Sequence changes in a minibinder against a winged helix-turn-helix transcriptional regulator

Target, a winged helix-turn-helix transcriptional regulator from Cytophagales (possibly a single domain): MVGQTATRFSACLLFSANALARATTAIGDAAFSRFGLSYSHAYLLSEVAVMPGATPSYLSQQLYLTPSTVTRLIEKLEQKGLVTRRPDGKNTLVYATEAGQALVPAITDAWQQNWDTFKGLLGDEEALKLTERVFKAADALSGKP

Starting binder: SEESIYELRRELHRLAGEAAAIMAAADKEEKAELVRLYRAMKQVLRNGDSPENKEEYRRLARAFRKVIRRIERRIERRKRAQ

A model of the two together, with the target as the first chain:
């Protein structure tokens, strides 16, 4: 980014945020491709594994995703045998299977490798500061009443 | 200098992964305690970066690690008994 391109759109928050999202997604998806998972599936599986019986509503809130997106992610993980759904009245409870639990250490290692990659490209302190500013902005812009 | 709120959030991310990895070996009460502490740690770090919040996080994180350690020791004993 520094001194590499002459685009007038670099001054635009919308453009720059989406450029960042695509770049980080490419790194994240590469780290999880050997599991047949996108980064979103990895986040969801890990959260379910630490929160047995998590509801889709809880997962939507934690992952900053729409309910329909969460449902599609759960369906894919269930198809792969990594989670199960159990009805509980009006709710659906999500659980990691034995196979899903077994992937968690590898997912955690992949997240550490991603973090190391971000630190190597951006610098240790700048990686932390950028993460802080990006999440604060995303939270503020979500407009939750 | 002092530990930043973002370093503590990175720690929570790692600790949650450790707990997730051993959740299947946790008994009913251990699962409930891990879930309770995990929710509490997330909330405290969301409340802000005051020294009081950071200290409360550290207290919760110590309790969380104790539960994880107990389960890990049980897993290790079972492996040696095989």
């Amino acid at each position: 980014m520094v001194g590499q391109t002459a685009t007038r759109f670099s001054a635009c928050l919308l453009f720059s945020a989406n450029a960042l999202a695509r770049a980080t997604t490419a790194i994240g998806d590469a780290a999880f491709s050997r599991f047949g998972l996108s980064y979103s599936h990895a986040y969801l599986l890990s959260e379910v594994a630490v929160m047995p019986g998590a509801t889709p509503s809880y997962l939507s809130q934690q992952l900053y995703l729409t309910p329909s997106t969460v449902t599609r992610l759960i369906e894919k993980l269930e198809q792969k045998g990594l989670v199960t759904r159990r009805p509980d009245g009006k709710n659906t409870l999500v659980y990691a299977t034995e196979a899903g639990q077994a992937l968690v250490p590898a997912i955690t290692d992949a997240w550490q490798q991603n973090w190391d990659t971000f630190k190597g490209l951006l610098g240790d302190e700048e990686a932390l500061k950028l993460t802080e500013r990006v999440f604060k902005a995303a939270d503020a812009l979500s407009g939750k009443p | 200098s002092e530990e930043s709120i973002y370093e503590l959030r990175r720690e929570l991310h790692r600790l949650a992964g450790e707990a997730a990895a051993i959740m299947a070996a946790a008994d009913k009460e251990e699962k409930a305690e891990l879930v309770r502490l995990y929710r509490a740690m997330k909330q405290v770090l969301r409340n802000g970066d005051s020294p009081e919040n950071k200290e409360e996080y550290r207290r919760l994180a110590r309790a969380f690690r104790k539960v994880i350690r107990r389960i890990e020791r049980r897993i290790e004993r079972r492996k040696r008994a095989q």

All structures and effects of sequence changes described here are computed predictions, not measurements.

1. The first mutant combines p.Arg10Val and p.Val35Ile. In the binder, Arg10 (helix 1) rests against target Trp115, and Val35 (helix 2) against target Met51. The pair is predicted to be neutral, and the starting binder remains the parent sequence. Val10 still meets Trp115, while Ile35 additionally reaches target Pro52, to no evident advantage.

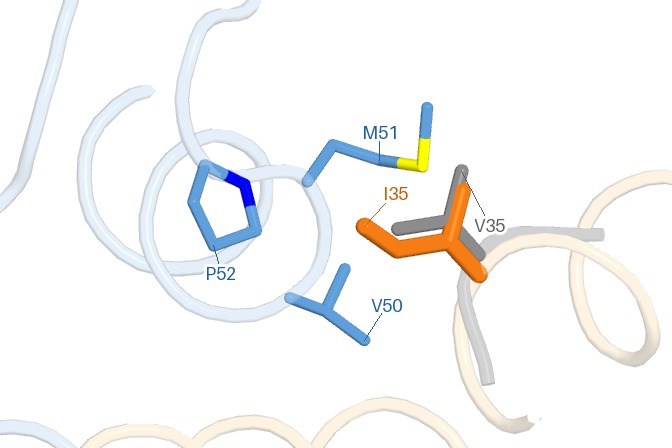
The p.Val35Ile change beside target Val50, Met51 and Pro52, with the old side chain gray, the new one orange and target residues blue. Each close-up shows one of several predicted models, with close polar atoms joined by dashes; some don't hold up in repeat predictions, and the text doesn't count them.

2. Next come p.Met23Gln and p.Lys42Arg. Met23 (helix 1) lies against target Val50 and Pro52, while Lys42 (helix 2) forms a salt bridge with target Glu47 and hydrogen-bonds to target Tyr58 and Gln62. The predicted effect is negative. Gln23 trades its nonpolar partners for target Gln101, and Arg42 keeps the hydrogen bonds but loses the salt bridge. Either loss could be responsible.

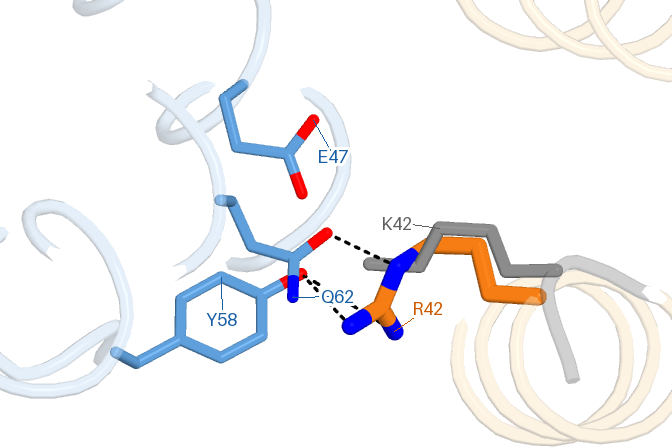
The p.Lys42Arg change with target Glu47, Tyr58 and Gln62.

3. The change p.Ala16Ile enlarges a helix 1 residue that only grazes target Val50. It is predicted to be deleterious. Ile16 meets Val50, but binder Ala20 loses target Ala49 and Val50, and binder Met23 loses target Pro52. The branched side chain probably props the helix away.

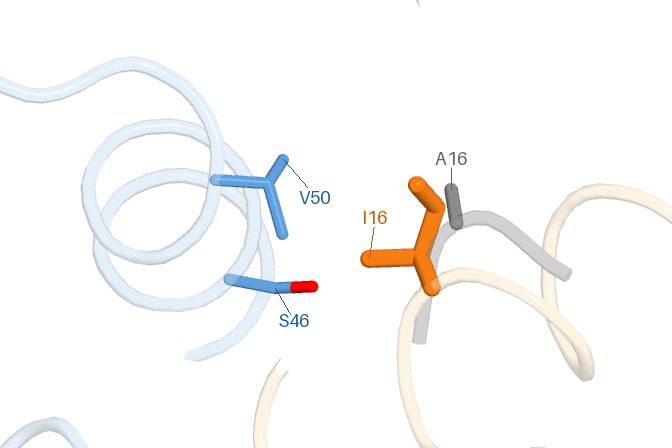
The p.Ala16Ile change near target Ser46 and Val50.

4. In helix 1, p.Tyr6Phe removes the hydroxyl from a ring lying against target Glu132 and Lys136. The predicted effect is positive, and this mutant becomes the parent sequence. Phe6 sits among target Trp115, Leu128, Thr131 and Glu132, while binder Arg10, His13 and Arg14 gain contact with target Trp111. Without its hydroxyl, the ring seemingly settles more readily into a largely hydrophobic patch.

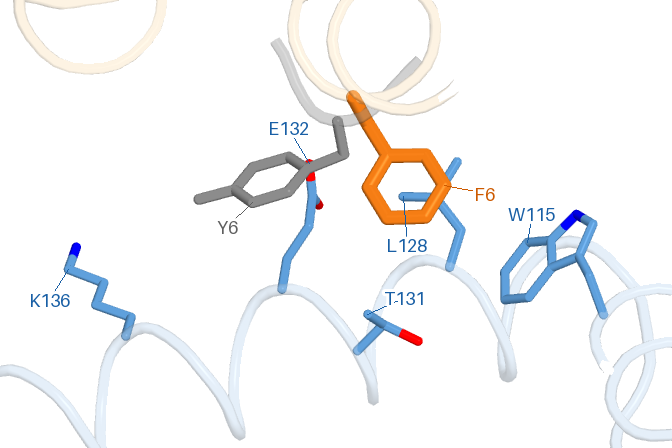
The p.Tyr6Phe change among target Trp115, Leu128, Thr131, Glu132 and Lys136.

5. With p.Ala21Gly, helix 1 gives up a methyl group touching target Pro105. This is predicted to be deleterious. Gly21 merely brushes target Gln101, and binder Arg14 leaves target Trp111. Lost packing and glycine's flexibility may both contribute.

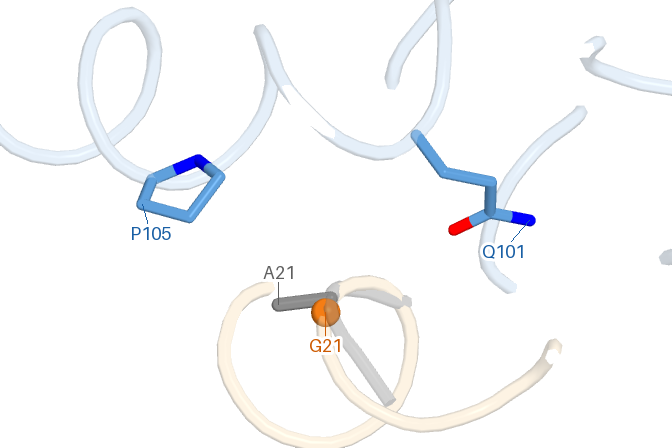
The p.Ala21Gly change near target Gln101 and Pro105.

6. This mutant carries p.Gly17Tyr and p.Arg46Gly. Gly17 (helix 1) skims target Val104 and Thr108, and Arg46 (helix 2) hydrogen-bonds to the backbone of target Pro145. The predicted effect is negative. Tyr17 reaches target Thr108 and Trp111, but Gly46 has no stable partner, and binder Phe6 and Ala20 lose target Trp115 and Val50, respectively. The added ring may displace helix 1, although the lost hydrogen bond could also matter.

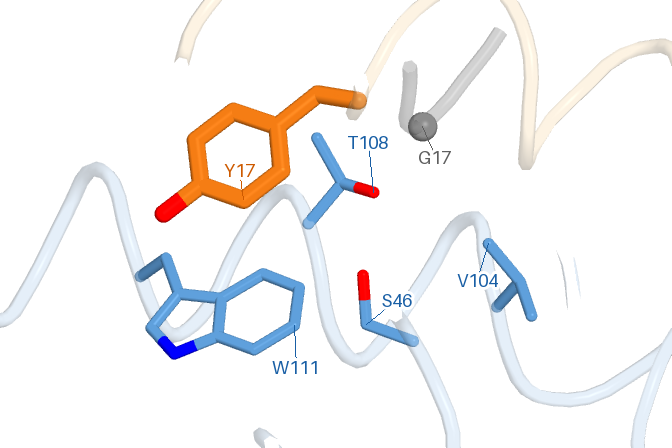
The p.Gly17Tyr change with target Val104, Thr108 and Trp111.

7. Here p.Arg14Ser accompanies p.Lys42Arg. Arg14 (helix 1) leans on target Trp111, and Lys42 bonds with target Glu47, Tyr58 and Gln62. Together they are predicted to be strongly deleterious. Ser14 finds no lasting contact, Arg42 again lacks the salt bridge, and binder Phe6, Arg10 and His13 lose tryptophan contacts. Weakening both helices' hold at once may explain the large effect.

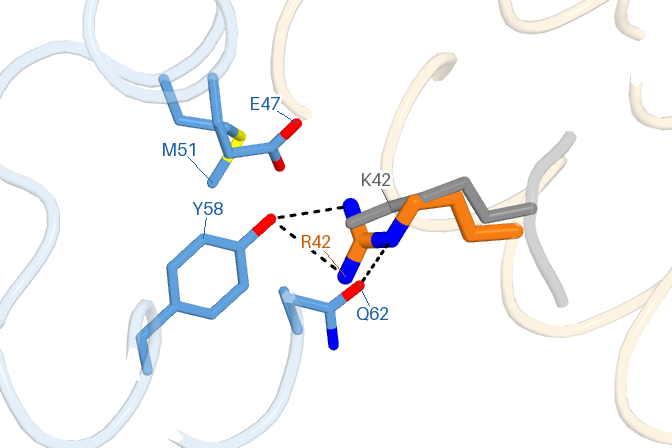
The p.Lys42Arg change with target Glu47, Met51, Tyr58 and Gln62.

8. The changes p.Arg14Gly and p.Ala16Glu alter residues that meet target Trp111 and, lightly, Val50. The predicted effect is strongly negative, and the binder cannot be placed reliably. Plausibly, glycine forfeits the tryptophan contact while glutamate brings charge to a nonpolar spot near the acidic target Glu47.

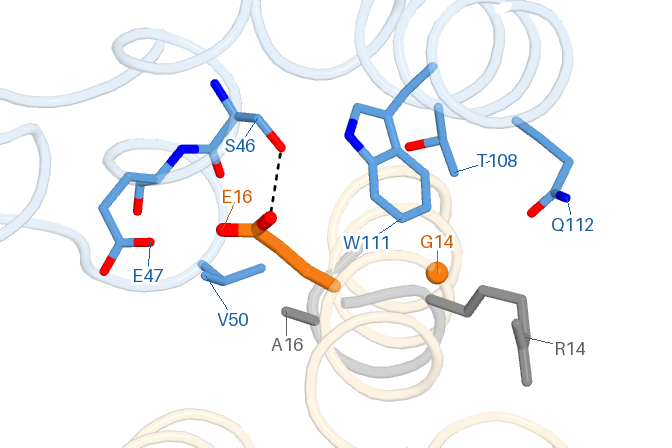
The p.Arg14Gly and p.Ala16Glu changes near target Glu47, Val50, Trp111 and Gln112.

9. Prolines enter both helices through p.Ala24Pro and p.Lys42Pro. Ala24 (helix 1) grazes target Gln101, and Lys42 pairs with target Glu47. This mutant is predicted to be highly deleterious, with no dependable binding geometry. Proline lacks the backbone NH that sustains a helix and cannot replace lysine's charge, so both shape and contacts probably suffer.

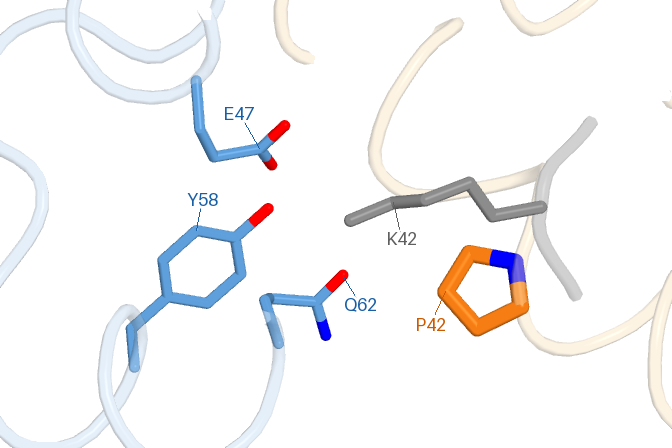
The p.Lys42Pro change, overlaid on the parent's pose, with target Glu47, Tyr58 and Gln62.

10. On its own, p.Arg14Asn shortens a side chain that lies against target Trp111. The predicted effect is negative. Asn14 has no persistent partner, and binder Phe6, Arg10 and His13 lose tryptophan contacts, as in mutant 7. Arginine's reach appears to steady this whole stretch of helix.

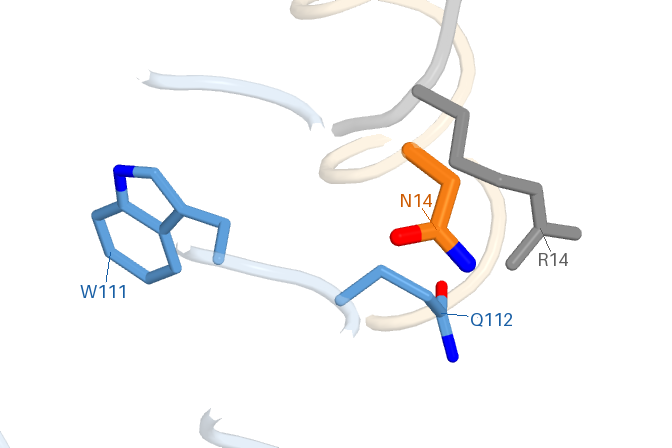
The p.Arg14Asn change near target Trp111 and Gln112.

11. The change p.Ala20Tyr replaces a helix 1 methyl group nestled among target Ala49, Val50 and Val104. It is predicted to be strongly deleterious. No credible arrangement of the complex emerges, most likely because the space cannot hold an aromatic ring.

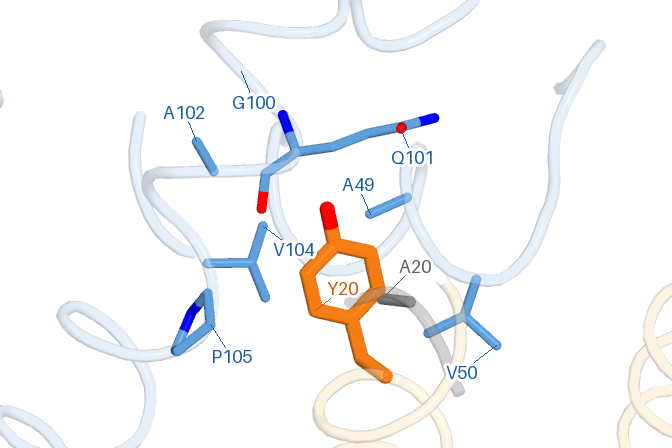
The p.Ala20Tyr change among target Ala49, Val50, Gln101 and Val104.

12. Now p.Ala20Tyr is paired with p.Tyr38Arg. Ala20 occupies the same niche, while Tyr38 (helix 2) hydrogen-bonds to target Glu47 and covers target Val50 and Met51. The predicted effect is again strongly negative, and the binder's position is uncertain. Since Tyr20 alone does comparable harm, little can be concluded about Arg38.

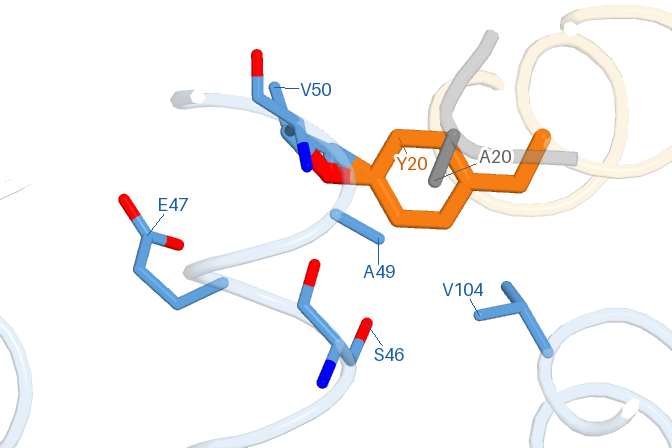
The p.Ala20Tyr change with target Glu47, Ala49, Val50 and Val104.

13. This mutant introduces p.Arg10Gln and p.Ala20Gly. Arg10 touches target Trp111 and Trp115 and hydrogen-bonds to target Gln112, and Ala20 meets target Ala49, Val50 and Val104. The combination is predicted to be beneficial and becomes the parent sequence. Gln10 retains both tryptophans, and binder Arg14 now bonds to Gln112, although binder His13 loses its hydrogen bond to Trp111. Gly20 makes only light contact, while binder Ala16 and Ala21 gain Val50 and Val104, respectively. Glycine may let the helix sit closer, but neither change is tested alone.

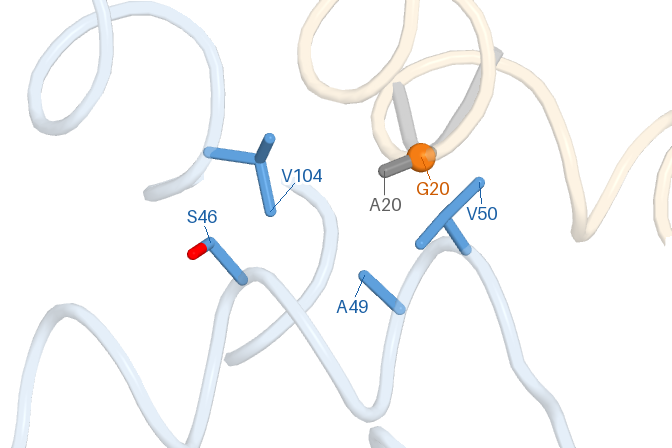
The p.Ala20Gly change beside target Ala49, Val50 and Val104.

14. The changes p.Gln10Glu and p.Val35Leu affect residues touching target Trp111 and Trp115, and target Met51, respectively. The predicted effect is sharply negative, with no trustworthy model of the complex. Position 10 has accommodated arginine, valine and glutamine, so negative charge beside the rings is a suspect, though leucine's different shape cannot be excluded.

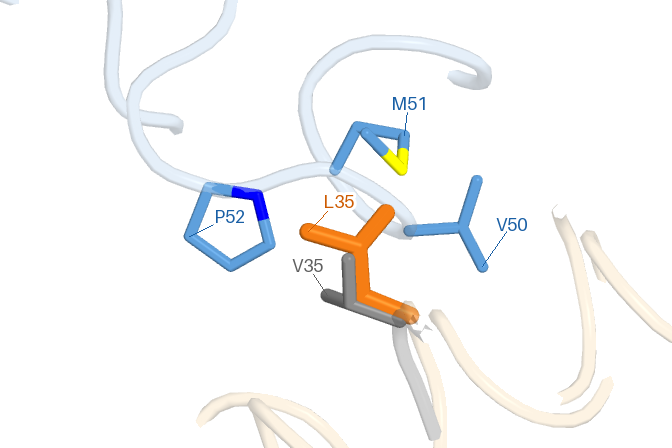
The p.Val35Leu change, overlaid on the parent's pose, with target Val50, Met51 and Pro52.

15. Larger nonpolar surfaces arrive with p.Arg14Phe and p.Ala16Met. Arg14 hydrogen-bonds to target Gln112, and Ala16 contacts target Val50. The mutant is predicted to be strongly deleterious. Phe14 lies against target Trp111, Gln112 and Trp115 without the hydrogen bond, and Met16 keeps Val50. Binder Phe6, Ala21 and Met23 lose target Trp115, Val104 and Pro52, respectively, suggesting that local gains come at the cost of the helix's overall fit.

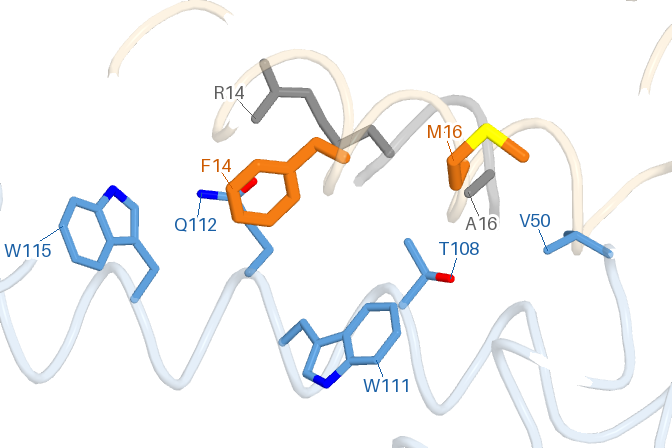
The p.Arg14Phe and p.Ala16Met changes with target Val50, Trp111, Gln112 and Trp115.

16. The pair p.His13Asp and p.Arg39Ala shortens side chains resting on target Trp111 (from helix 1) and Met51 (from helix 2). The predicted effect is strongly negative. Neither replacement holds a contact, and binder Arg14 loses its bond to target Gln112. Both are probably too short to cover these hydrophobic residues.

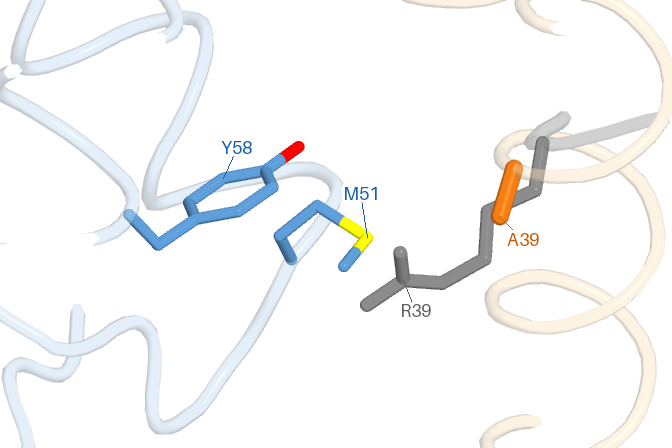
The p.Arg39Ala change near target Met51 and Tyr58.

17. This mutant combines p.His13Phe and p.Ala24Asn. His13 touches target Trp111, and the Ala24 backbone hydrogen-bonds to target Gln101. The predicted effect is positive, making this the parent sequence. Phe13 spans target Tyr43 and Trp111. Asn24 hydrogen-bonds to target Glu98, Gln101 and the Ala96 backbone, and the backbones of binder Ala21 and Met23 also engage Gln101. Aromatic packing and the polar network may each help, but their shares are unresolved.

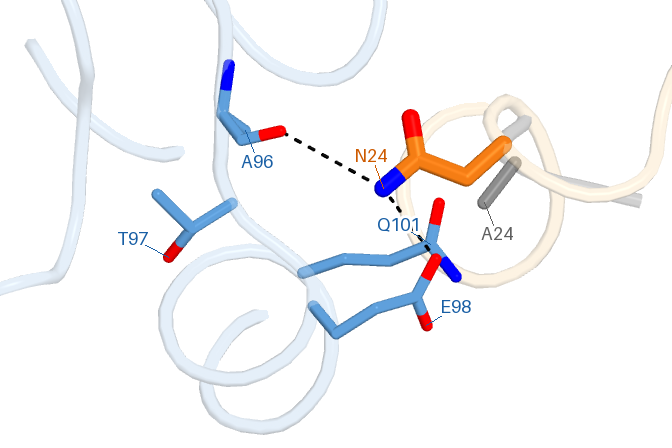
The p.Ala24Asn change with target Ala96, Thr97, Glu98 and Gln101.

18. The changes p.Gly17Ala and p.Lys42Glu alter a residue skimming target Val104 and Thr108 and the salt-bridge partner of target Glu47. They are predicted to be deleterious. Ala17 gains contact with Thr108, but Glu42 sets a negative charge beside Glu47, and repulsion is the likelier cause.

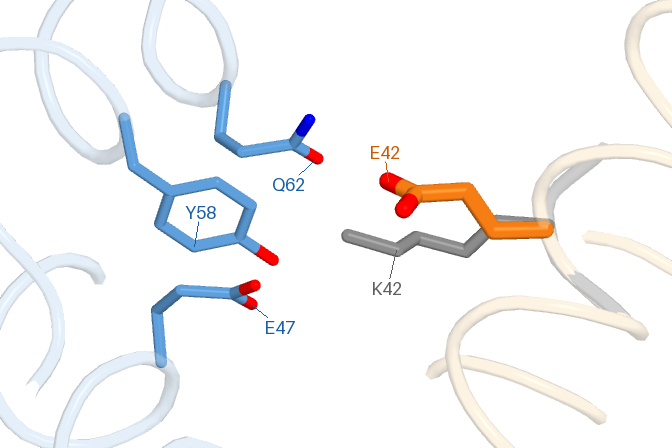
The p.Lys42Glu change with target Glu47, Tyr58 and Gln62.

The best design is mutant 17, carrying p.Tyr6Phe, p.Arg10Gln, p.His13Phe, p.Ala20Gly and p.Ala24Asn. Its interface is modelled with confidence, and it is predicted to be far better than the starting binder.

Final binder: SEESIFELRQELFRLAGEAGAIMNAADKEEKAELVRLYRAMKQVLRNGDSPENKEEYRRLARAFRKVIRRIERRIERRKRAQ

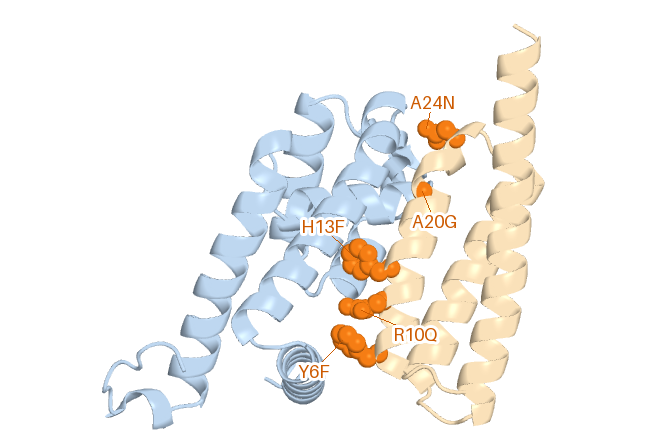
The final complex, with the target pale blue, the binder pale orange and side chains that differ from the start as orange spheres.

Along binder helix 1, the predictions favor phenylalanine at position 6, against target Trp115 and Leu128, and at 13, against target Tyr43 and Trp111. Gln10 covers the tryptophans, and the long Arg14 reaches target Trp111 and Gln112. Where this helix passes target Val50, Val104, Pro105 and Thr108, small residues are preferred: Ala16, Gly17, Gly20 and Ala21. Beyond them, Met23 offers a nonpolar surface to target Val50 and Pro52, and Asn24 supplies hydrogen bonds around target Gln101.

On helix 2, the predictions favor keeping Val35, Tyr38 and Arg39 around target Met51, with Tyr38 and the positively charged Lys42 engaging target Glu47. They disfavor bulk at 16 and 20, replacing Arg14 and trimming Ala21. On the less certain evidence of paired changes, they also disfavor bulk at 17, helical prolines, and acidic residues facing the target's tryptophans or Glu47.